Substitutions in a nanobody against a bacterial metal dependent phosphohydrolase

The target was a metal dependent phosphohydrolase from Bacteria, possibly one domain of it, with the sequence: MGIESMSQNKEQTAVHYPGENYEFSLSLAENCSDNALDVIREKKFIRERLLDIKNHDEKTFLHSLEVGNMTAFLINRLGDKLSKEEREILISSALLHDYGKTSIDPEILNKKEELTPEELTEIEKHPTETFYALREWNIEVAKVSVAHHEHQDHTYPRKEFTDDVMRERTPSKEVDKLSRILAIVDSFQAMLDPTRPSSIRSPKTIDETIDELNKKFILKEDKETIFLLEKYYYEKLDNEEKKNSKEQIH
The starting design was a nanobody, numbered sequentially along the chain: QVQLVESGGGLVQAGGSLRLSCAASGSIPYVYRAGWYRQAPGKERELVAAIYGNTITDYADSVKGRFTISRDNAKNTVYLQMNSLKPEDTAVYYCNFKTLPNPVDTSNLESYWGKGTPVTVSS

Predicted starting complex, target first:
Amino acid sequence: MGIESMSQNKEQTAVHYPGENYEFSLSLAENCSDNALDVIREKKFIRERLLDIKNHDEKTFLHSLEVGNMTAFLINRLGDKLSKEEREILISSALLHDYGKTSIDPEILNKKEELTPEELTEIEKHPTETFYALREWNIEVAKVSVAHHEHQDHTYPRKEFTDDVMRERTPSKEVDKLSRILAIVDSFQAMLDPTRPSSIRSPKTIDETIDELNKKFILKEDKETIFLLEKYYYEKLDNEEKKNSKEQIH
Amino acid sequence: QVQLVESGGGLVQAGGSLRLSCAASGSIPYVYRAGWYRQAPGKERELVAAIYGNTITDYADSVKGRFTISRDNAKNTVYLQMNSLKPEDTAVYYCNFKTLPNPVDTSNLESYWGKGTPVTVSS
Repeated sequence: MGIESMSQNKEQTAVHYPGENYEFSLSLAENCSDNALDVIREKKFIRERLLDIKNHDEKTFLHSLEVGNMTAFLINRLGDKLSKEEREILISSALLHDYGKTSIDPEILNKKEELTPEELTEIEKHPTETFYALREWNIEVAKVSVAHHEHQDHTYPRKEFTDDVMRERTPSKEVDKLSRILAIVDSFQAMLDPTRPSSIRSPKTIDETIDELNKKFILKEDKETIFLLEKYYYEKLDNEEKKNSKEQIH
Repeated sequence: QVQLVESGGGLVQAGGSLRLSCAASGSIPYVYRAGWYRQAPGKERELVAAIYGNTITDYADSVKGRFTISRDNAKNTVYLQMNSLKPEDTAVYYCNFKTLPNPVDTSNLESYWGKGTPVTVSS
């Protein structure tokens, strides 16, 4: 099987939804793969939350869409390693995992200088805020979303946290499995994104990114996820190269 | 201007082996994808094998298990090991490099082609 092309040239298709927002619909068409877009079109709750993110902070919105694109690519290639329910939880979590950033001042989110300790603490609230925003809609999505920073050296929310999040959050093999995949995808996107504020992380090359992920995520399943993300990266480059060639021809 | 130079082609009996090489003739940006294509007389050029980075490979169905693509980044050289050659492998083989001049900015992709090296597989 060859490397799959991503569709980047979807014609502008208005999302048929009350309170139509042409800019939002255009941005989805320009930035989503077909598979991610199908999920967004099917689930009103996801569309509304993505619009909230976009209105609050454009970079968080674009990051959320790209994590969604990567996750949709993974889902299509992992096959029977994910149940239908797991696929739905994972893609929903991927699209919404950063929703809690809507409660954080955009000037802090986009600050280019080094963050103060207080500003960093504020940013570290977003998994908890995401959990509270999502738990009534889908508790499993909320659990996976809040756990996506628990597979790294500096975890948050911190384990000493004693609020309702800690009492309601019960680790399970399914949540651990899915949040681990999400952690890999989120880290991959964050390391490669040239638009990230310098106060967080400078962008890395694909080779540096893959090397770092392989050192941090050592399970056999992690290696498959990382391999598929590398494949996604190169397929995206090929699609961009094809797009540029077609525009030059006519 | 970078030129790609293929070598290793020639005449070989069916069942034999050849190793094609492709090298860049100067400084070249990071090659994110290298590939081998072939064109038989009267036919369209077709992909034979590609390698992305150092690990991800893609092969035409007709060559899977017989051909192996590899690369040496230090030399900016890409190889095609062709084993168990068949008369239908007869073609001119072309090397293609796709480059990423800025490794963190994908807006300026470039592509380079070699001039081709003929391979003839006799019955």
The structures were computer models, and binding effects were judged in silico from a model's scoring of the interface; nothing was measured.

The first mutant carried aspartate in place of Tyr52, leucine in place of Thr55 and valine in place of Ile56, all in CDR2. It was far less likely to bind than the starting design, by the model, so the starting design remained the running best. There, the binder's Tyr52 packed on the target's Tyr234 and Asp238 and hydrogen-bonded to Asp238, Ile56 lay against Phe227, Glu230, Lys231 and Tyr234, and Thr55 made only slight contact with Glu230. The mutant could not be placed on the target with confidence, so its new contacts are unknown. Aspartate at 52 would probably have set a negative charge near the target's Asp238, but the three substitutions were not separated.

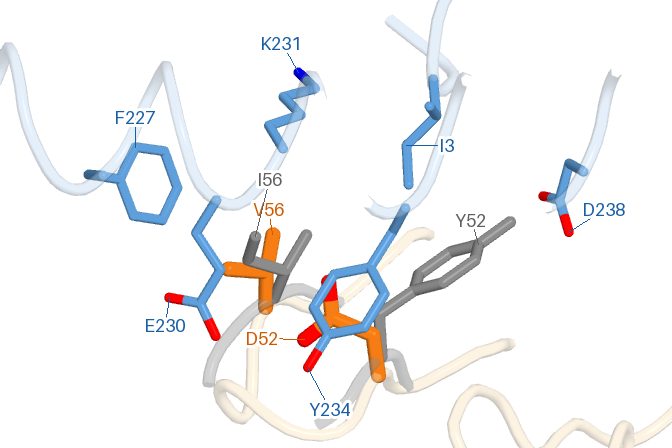
Close-up of valine in place of Ile56 and aspartate in place of Tyr52, laid onto the earlier design's pose, with the old side chains gray, the new ones orange and target residues including Phe227, Tyr234 and Asp238 blue. Only one of the repeated predictions is pictured each time, with dashes for its possible hydrogen bonds; only those that persist from model to model count as bonds in the text.

The next mutant had tyrosine in place of Gly53, also in CDR2. The model predicted far weaker binding, and the running best did not change. Gly53 had made only slight contact with the target's Tyr234, so little direct contact was at stake. No reliable placement was found for the mutant; a plausible reason is that the large side chain did not fit where glycine had been.

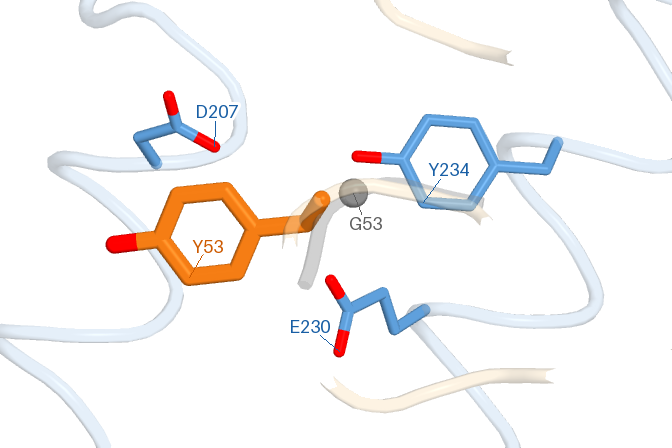
Close-up of tyrosine in place of Gly53, with the target's Asp207, Glu230 and Tyr234.

Alanine in place of Gly53 was then tried at the same position. This mutant was less likely to bind, by the model, though the drop was smaller than with tyrosine, and the running best was kept. Alanine touched the target's Tyr234 as lightly as glycine had, so the contacts do not explain the loss.

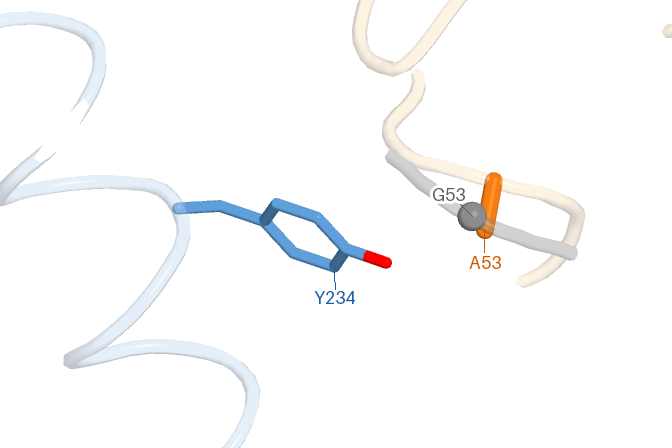
Close-up of alanine in place of Gly53, with the target's Tyr234.

One residue further along CDR2, arginine was put in place of Asn54. The substitution was predicted to strengthen binding, and this mutant became the running best. Asn54 had made no lasting contact with the target. Arg54 packed on the target's Asp207 and formed salt bridges with Asp207 and Asp211. The gain probably came from placing a positive charge beside two negative ones.

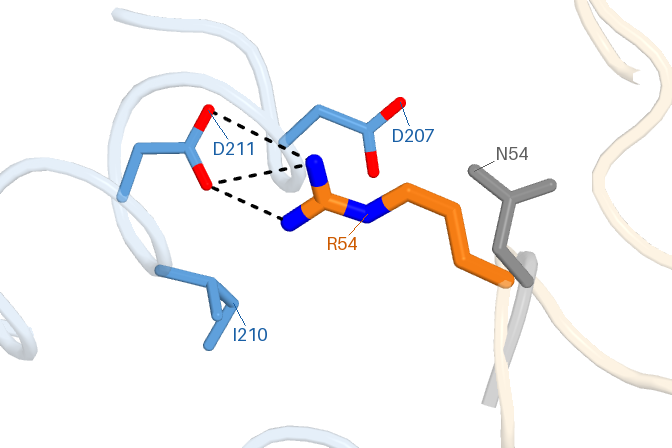
Close-up of arginine in place of Asn54, with the target's Asp207, Ile210 and Asp211.

A triple mutant of the new running best followed, with arginine in place of Tyr32 and tyrosine in place of Arg33, both in CDR1, and aspartate in place of Tyr52 in CDR2. It was far less likely to bind, by the model, and was not carried forward. Tyr32 had packed on the target's Tyr234 and Leu237, Arg33 had formed a salt bridge with Asp238, and Tyr52 had both packed on and hydrogen-bonded to Asp238. The model gave no trustworthy pose for the mutant. Trading a positive charge for a negative one around Asp238 may have hurt, but the result belongs to the three substitutions together.

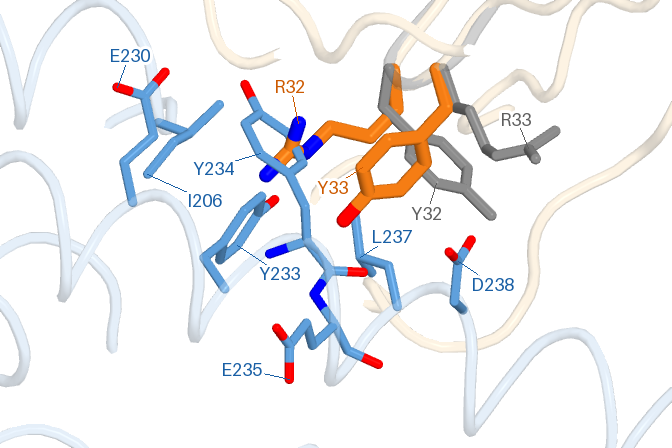
Close-up of arginine in place of Tyr32 and tyrosine in place of Arg33, laid onto the earlier design's pose, with target residues including Tyr234, Leu237 and Asp238.

Position 32 was next changed alone, with lysine in place of Tyr32. The model again predicted far weaker binding, and the running best stood. The tyrosine had covered the target's Tyr234 and Leu237, and the mutant's pose was too uncertain to show what lysine did instead. Lysine has no aromatic ring to lay against those two residues, which is the likeliest reason for the loss; its positive charge evidently did not make up for it in the model.

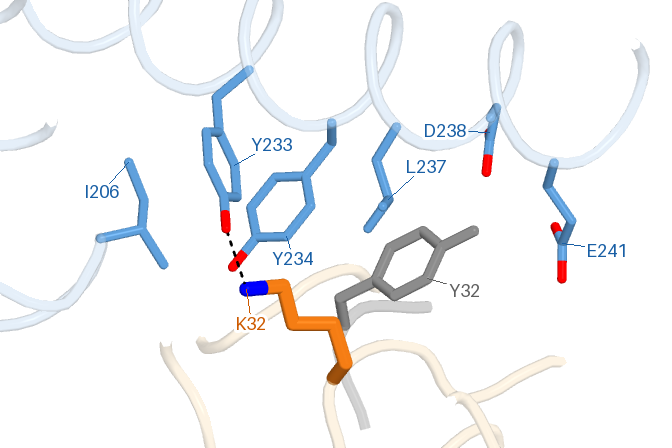
Close-up of lysine in place of Tyr32, with target residues including Tyr234, Leu237 and Asp238.

In CDR2, glutamate in place of Ile56 gave a mutant that was far less likely to bind, by the model, and it was set aside. Ile56 had packed on the target's Phe227, Glu230, Lys231 and Tyr234. No dependable pose was found with glutamate. A charged side chain is poorly suited to packing on Phe227 and Tyr234, and its negative charge would probably have been unwelcome near Glu230, even with Lys231 close by.

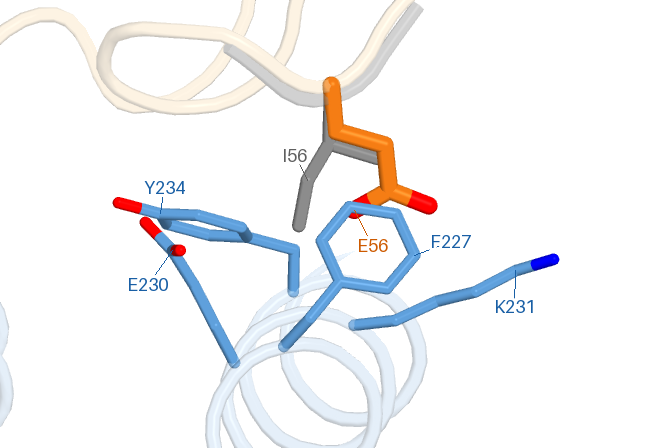
Close-up of glutamate in place of Ile56, with the target's Phe227, Glu230, Lys231 and Tyr234.

The following mutant combined tyrosine in place of Gly53 in CDR2 with arginine in place of Lys98 and histidine in place of Ser107, both in CDR3. Binding was predicted to be far weaker, so the running best held. Several new contacts looked favorable: Tyr53 packed on the target's Asp207, Arg98 kept lysine's salt bridges with Asp238 and Glu241, and His107 packed on and hydrogen-bonded to Glu240, where Ser107 had only brushed Asn244. Arg54, however, no longer packed on Asp207. Tyr53 may have crowded it there, and tyrosine at 53 had also failed alone in the starting design, but this mutant does not isolate the cause.

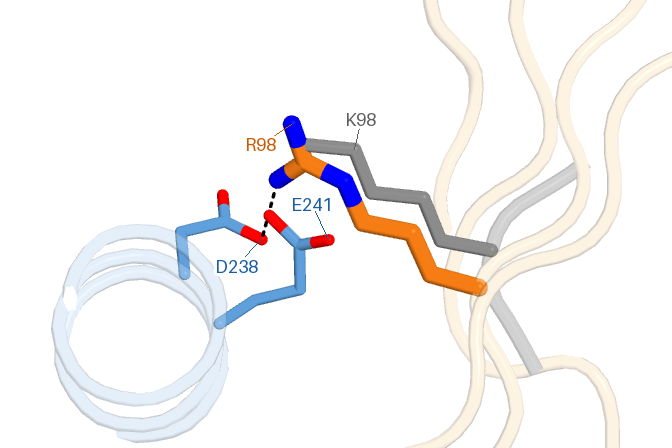
Close-up of arginine in place of Lys98, with the target's Asp238 and Glu241.

Another triple mutant had histidine in place of Arg33 in CDR1, with tyrosine in place of Leu100 and threonine in place of Val104 in CDR3. It was less likely to bind, by the model, and the running best was retained. His33 only grazed the target's Asp238, where arginine had made a salt bridge. Tyr100 still packed on Leu237, while Thr104 had only light contact with Pro203 and Thr205 in place of valine's packing on Pro203. Ile56 also lost its packing on Tyr234. The weaker contacts at 33 and 104 fit the result, but their shares cannot be told apart.

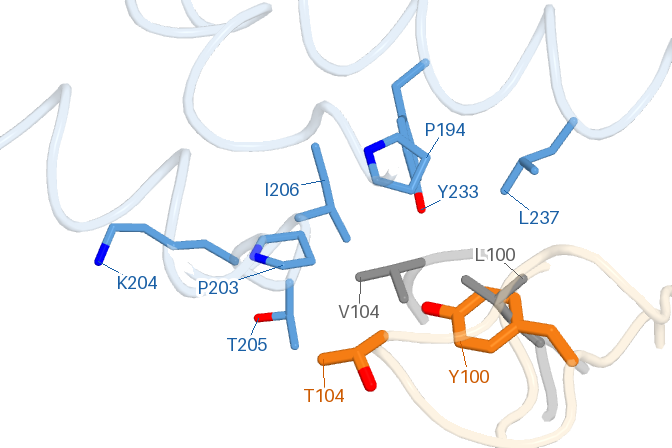
Close-up of tyrosine in place of Leu100 and threonine in place of Val104, with target residues including Pro203, Thr205 and Leu237.

Tryptophan in place of Ile56 was the next substitution in CDR2. The mutant was far less likely to bind, by the model, and was dropped. Tryptophan still packed on the target's Phe227 and Lys231 but lost isoleucine's contacts with Glu230 and Tyr234. It is nonpolar enough for this surface, so its size is the likelier problem.

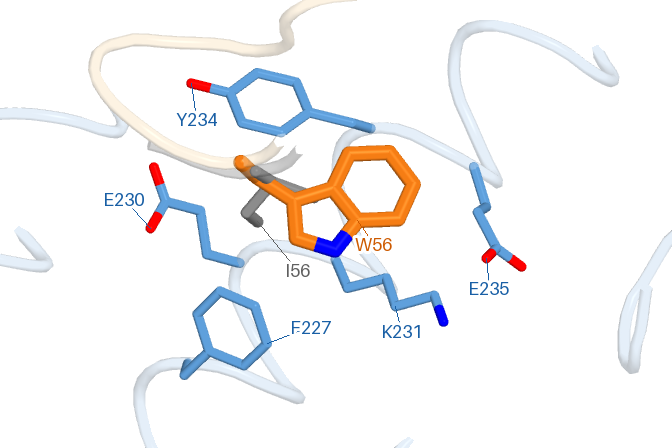
Close-up of tryptophan in place of Ile56, with target residues including Phe227, Glu230, Lys231 and Tyr234.

Proline in place of Tyr30, in CDR1, left predicted binding about the same, and the running best was not replaced. Tyr30 had hydrogen-bonded to the target's Tyr234, and proline made no lasting contact. That hydrogen bond therefore seems to have counted for little in the model.

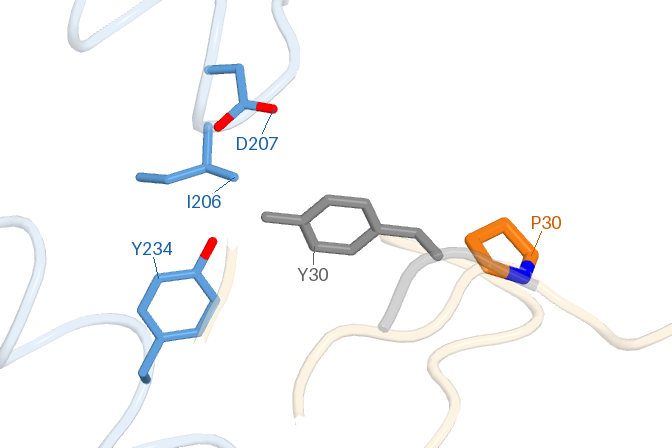
Close-up of proline in place of Tyr30, with the target's Ile206, Asp207 and Tyr234.

Three CDR3 substitutions were then made together: tyrosine in place of Val104, threonine in place of Ser107 and phenylalanine in place of Leu109. The mutant was more likely to bind, by the model, and became the running best. Val104 had packed only on the target's Pro203; Tyr104 reached Pro203, Lys204 and Thr205. The backbone of Thr107 hydrogen-bonded to Asn244, which Ser107 had barely met. Phe109 packed on Leu237, Glu240 and Glu241, as leucine had. Lys98 lost its salt bridge with Asp238. The broader contact of Tyr104 may have helped most, but the three were not tested singly.

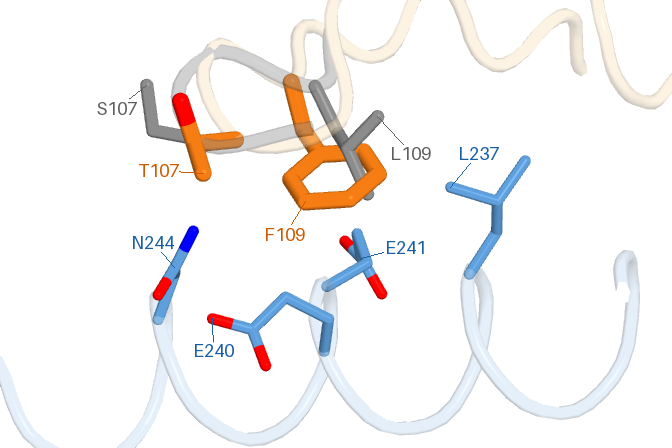
Close-up of phenylalanine in place of Leu109 and threonine in place of Ser107, with the target's Leu237, Glu240, Glu241 and Asn244.

Glycine in place of Leu100, in the same loop, was predicted to weaken binding greatly, and the running best stayed. Leu100 had packed on the target's Leu237; glycine made no lasting contact, and the whole pose shifted. Tyr30 and Tyr32 gained contacts, but Pro103 lost its packing on Thr205, and Tyr104 lost Lys204 and Thr205. Glycine has no side chain to fill leucine's nonpolar place, which probably accounts for much of the damage.

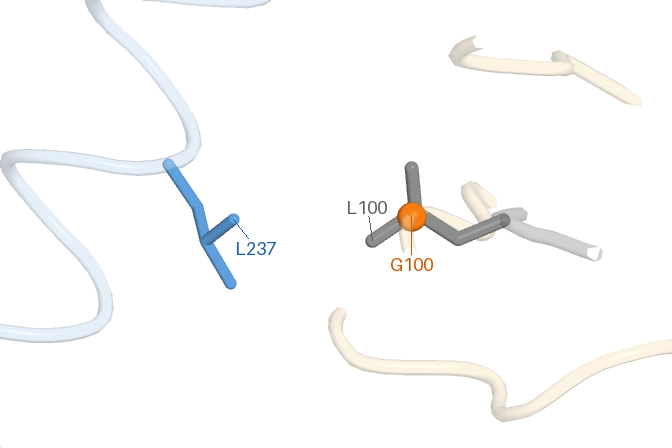
Close-up of glycine in place of Leu100, with the target's Leu237.

A further mutant had leucine in place of Arg33 in CDR1, and phenylalanine in place of Tyr104 and asparagine in place of Thr107 in CDR3. By the model it was far less likely to bind, and it was rejected. In the running best, Arg33 had only light contact with the target's Asp238, and Leu33 had the same. Phe104 kept all of tyrosine's packing, but Asn107 lost the backbone hydrogen bond to Asn244. Elsewhere, Tyr52 lost its hydrogen bond to Asp238, Ile56 its packing on Tyr234 and Pro103 its packing on Thr205, while Lys98 regained a salt bridge with Asp238 and Tyr30 a hydrogen bond to Tyr234. Losing a positive charge near Asp238 may have contributed, but no single substitution can be blamed.

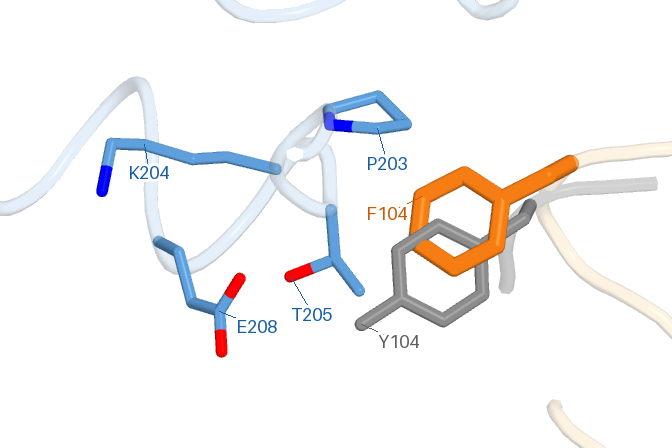
Close-up of phenylalanine in place of Tyr104, with the target's Pro203, Lys204, Thr205 and Glu208.

The next mutant placed serine at Arg54 in CDR2, and phenylalanine at Tyr104 and leucine at Phe109 in CDR3. It was less likely to bind, by the model, and the running best was unchanged. Ser54 made no lasting contact, so the packing on the target's Asp207 and the salt bridges with Asp207 and Asp211 were gone. Phe104 kept Pro203 and Lys204 but not Thr205, Leu109 touched the same residues as phenylalanine, and Leu100 lost its packing on Leu237. The missing charge at 54 is the clearest change, though the substitutions were not separated.

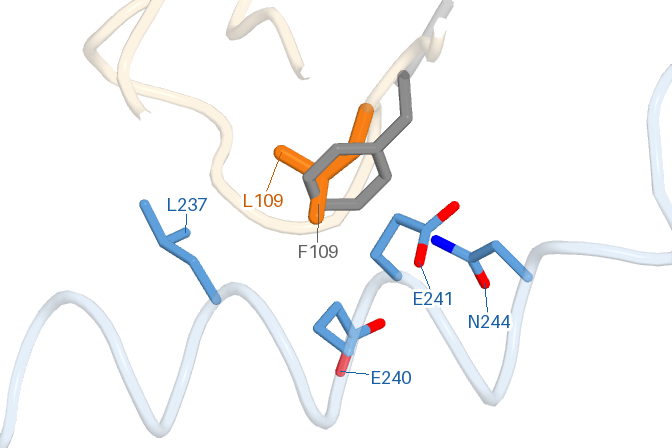
Close-up of leucine in place of Phe109, with the target's Leu237, Glu240, Glu241 and Asn244.

The best design overall carried Arg54, Tyr104, Thr107 and Phe109, and was far more likely to bind than the starting design, by the model: QVQLVESGGGLVQAGGSLRLSCAASGSIPYVYRAGWYRQAPGKERELVAAIYGRTITDYADSVKGRFTISRDNAKNTVYLQMNSLKPEDTAVYYCNFKTLPNPYDTTNFESYWGKGTPVTVSS

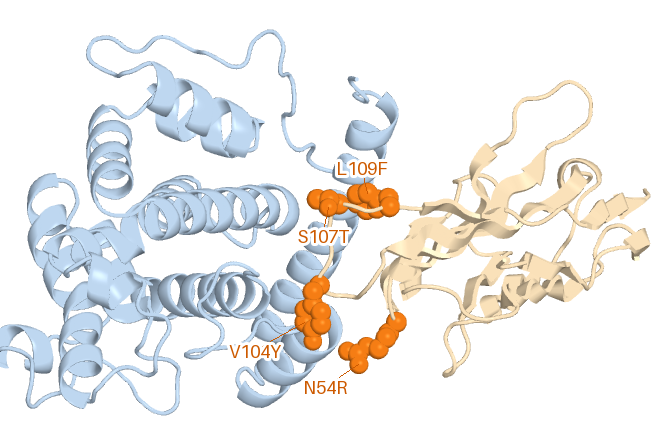
The whole final complex, with the target pale blue, the binder pale orange and the side chains that differ from the start shown as orange spheres.

The predictions favor a binder that pairs nonpolar and aromatic packing on the target's Phe227, Tyr234 and Leu237 with positive charge near its acidic residues. Position 32 favored tyrosine over lysine, and position 56 favored isoleucine, since glutamate and tryptophan each failed alone. Position 100 needed a nonpolar side chain rather than glycine. Position 54 favored arginine, facing Asp207 and Asp211, and position 53 was best left as glycine. Tyr52 and a positive residue at 98 kept useful contacts with the acidic surface, but neither was tested alone. At 104, a broad aromatic side chain covered Pro203 and Lys204 well; whether tyrosine beats phenylalanine there remains open, as do the separate merits of Thr107 and Phe109. Position 30 appeared tolerant. The predictions advise against negative charge at 56 and probably at 52, against bulk at 53 and 56, and, less certainly, against giving up the positive charge at 33.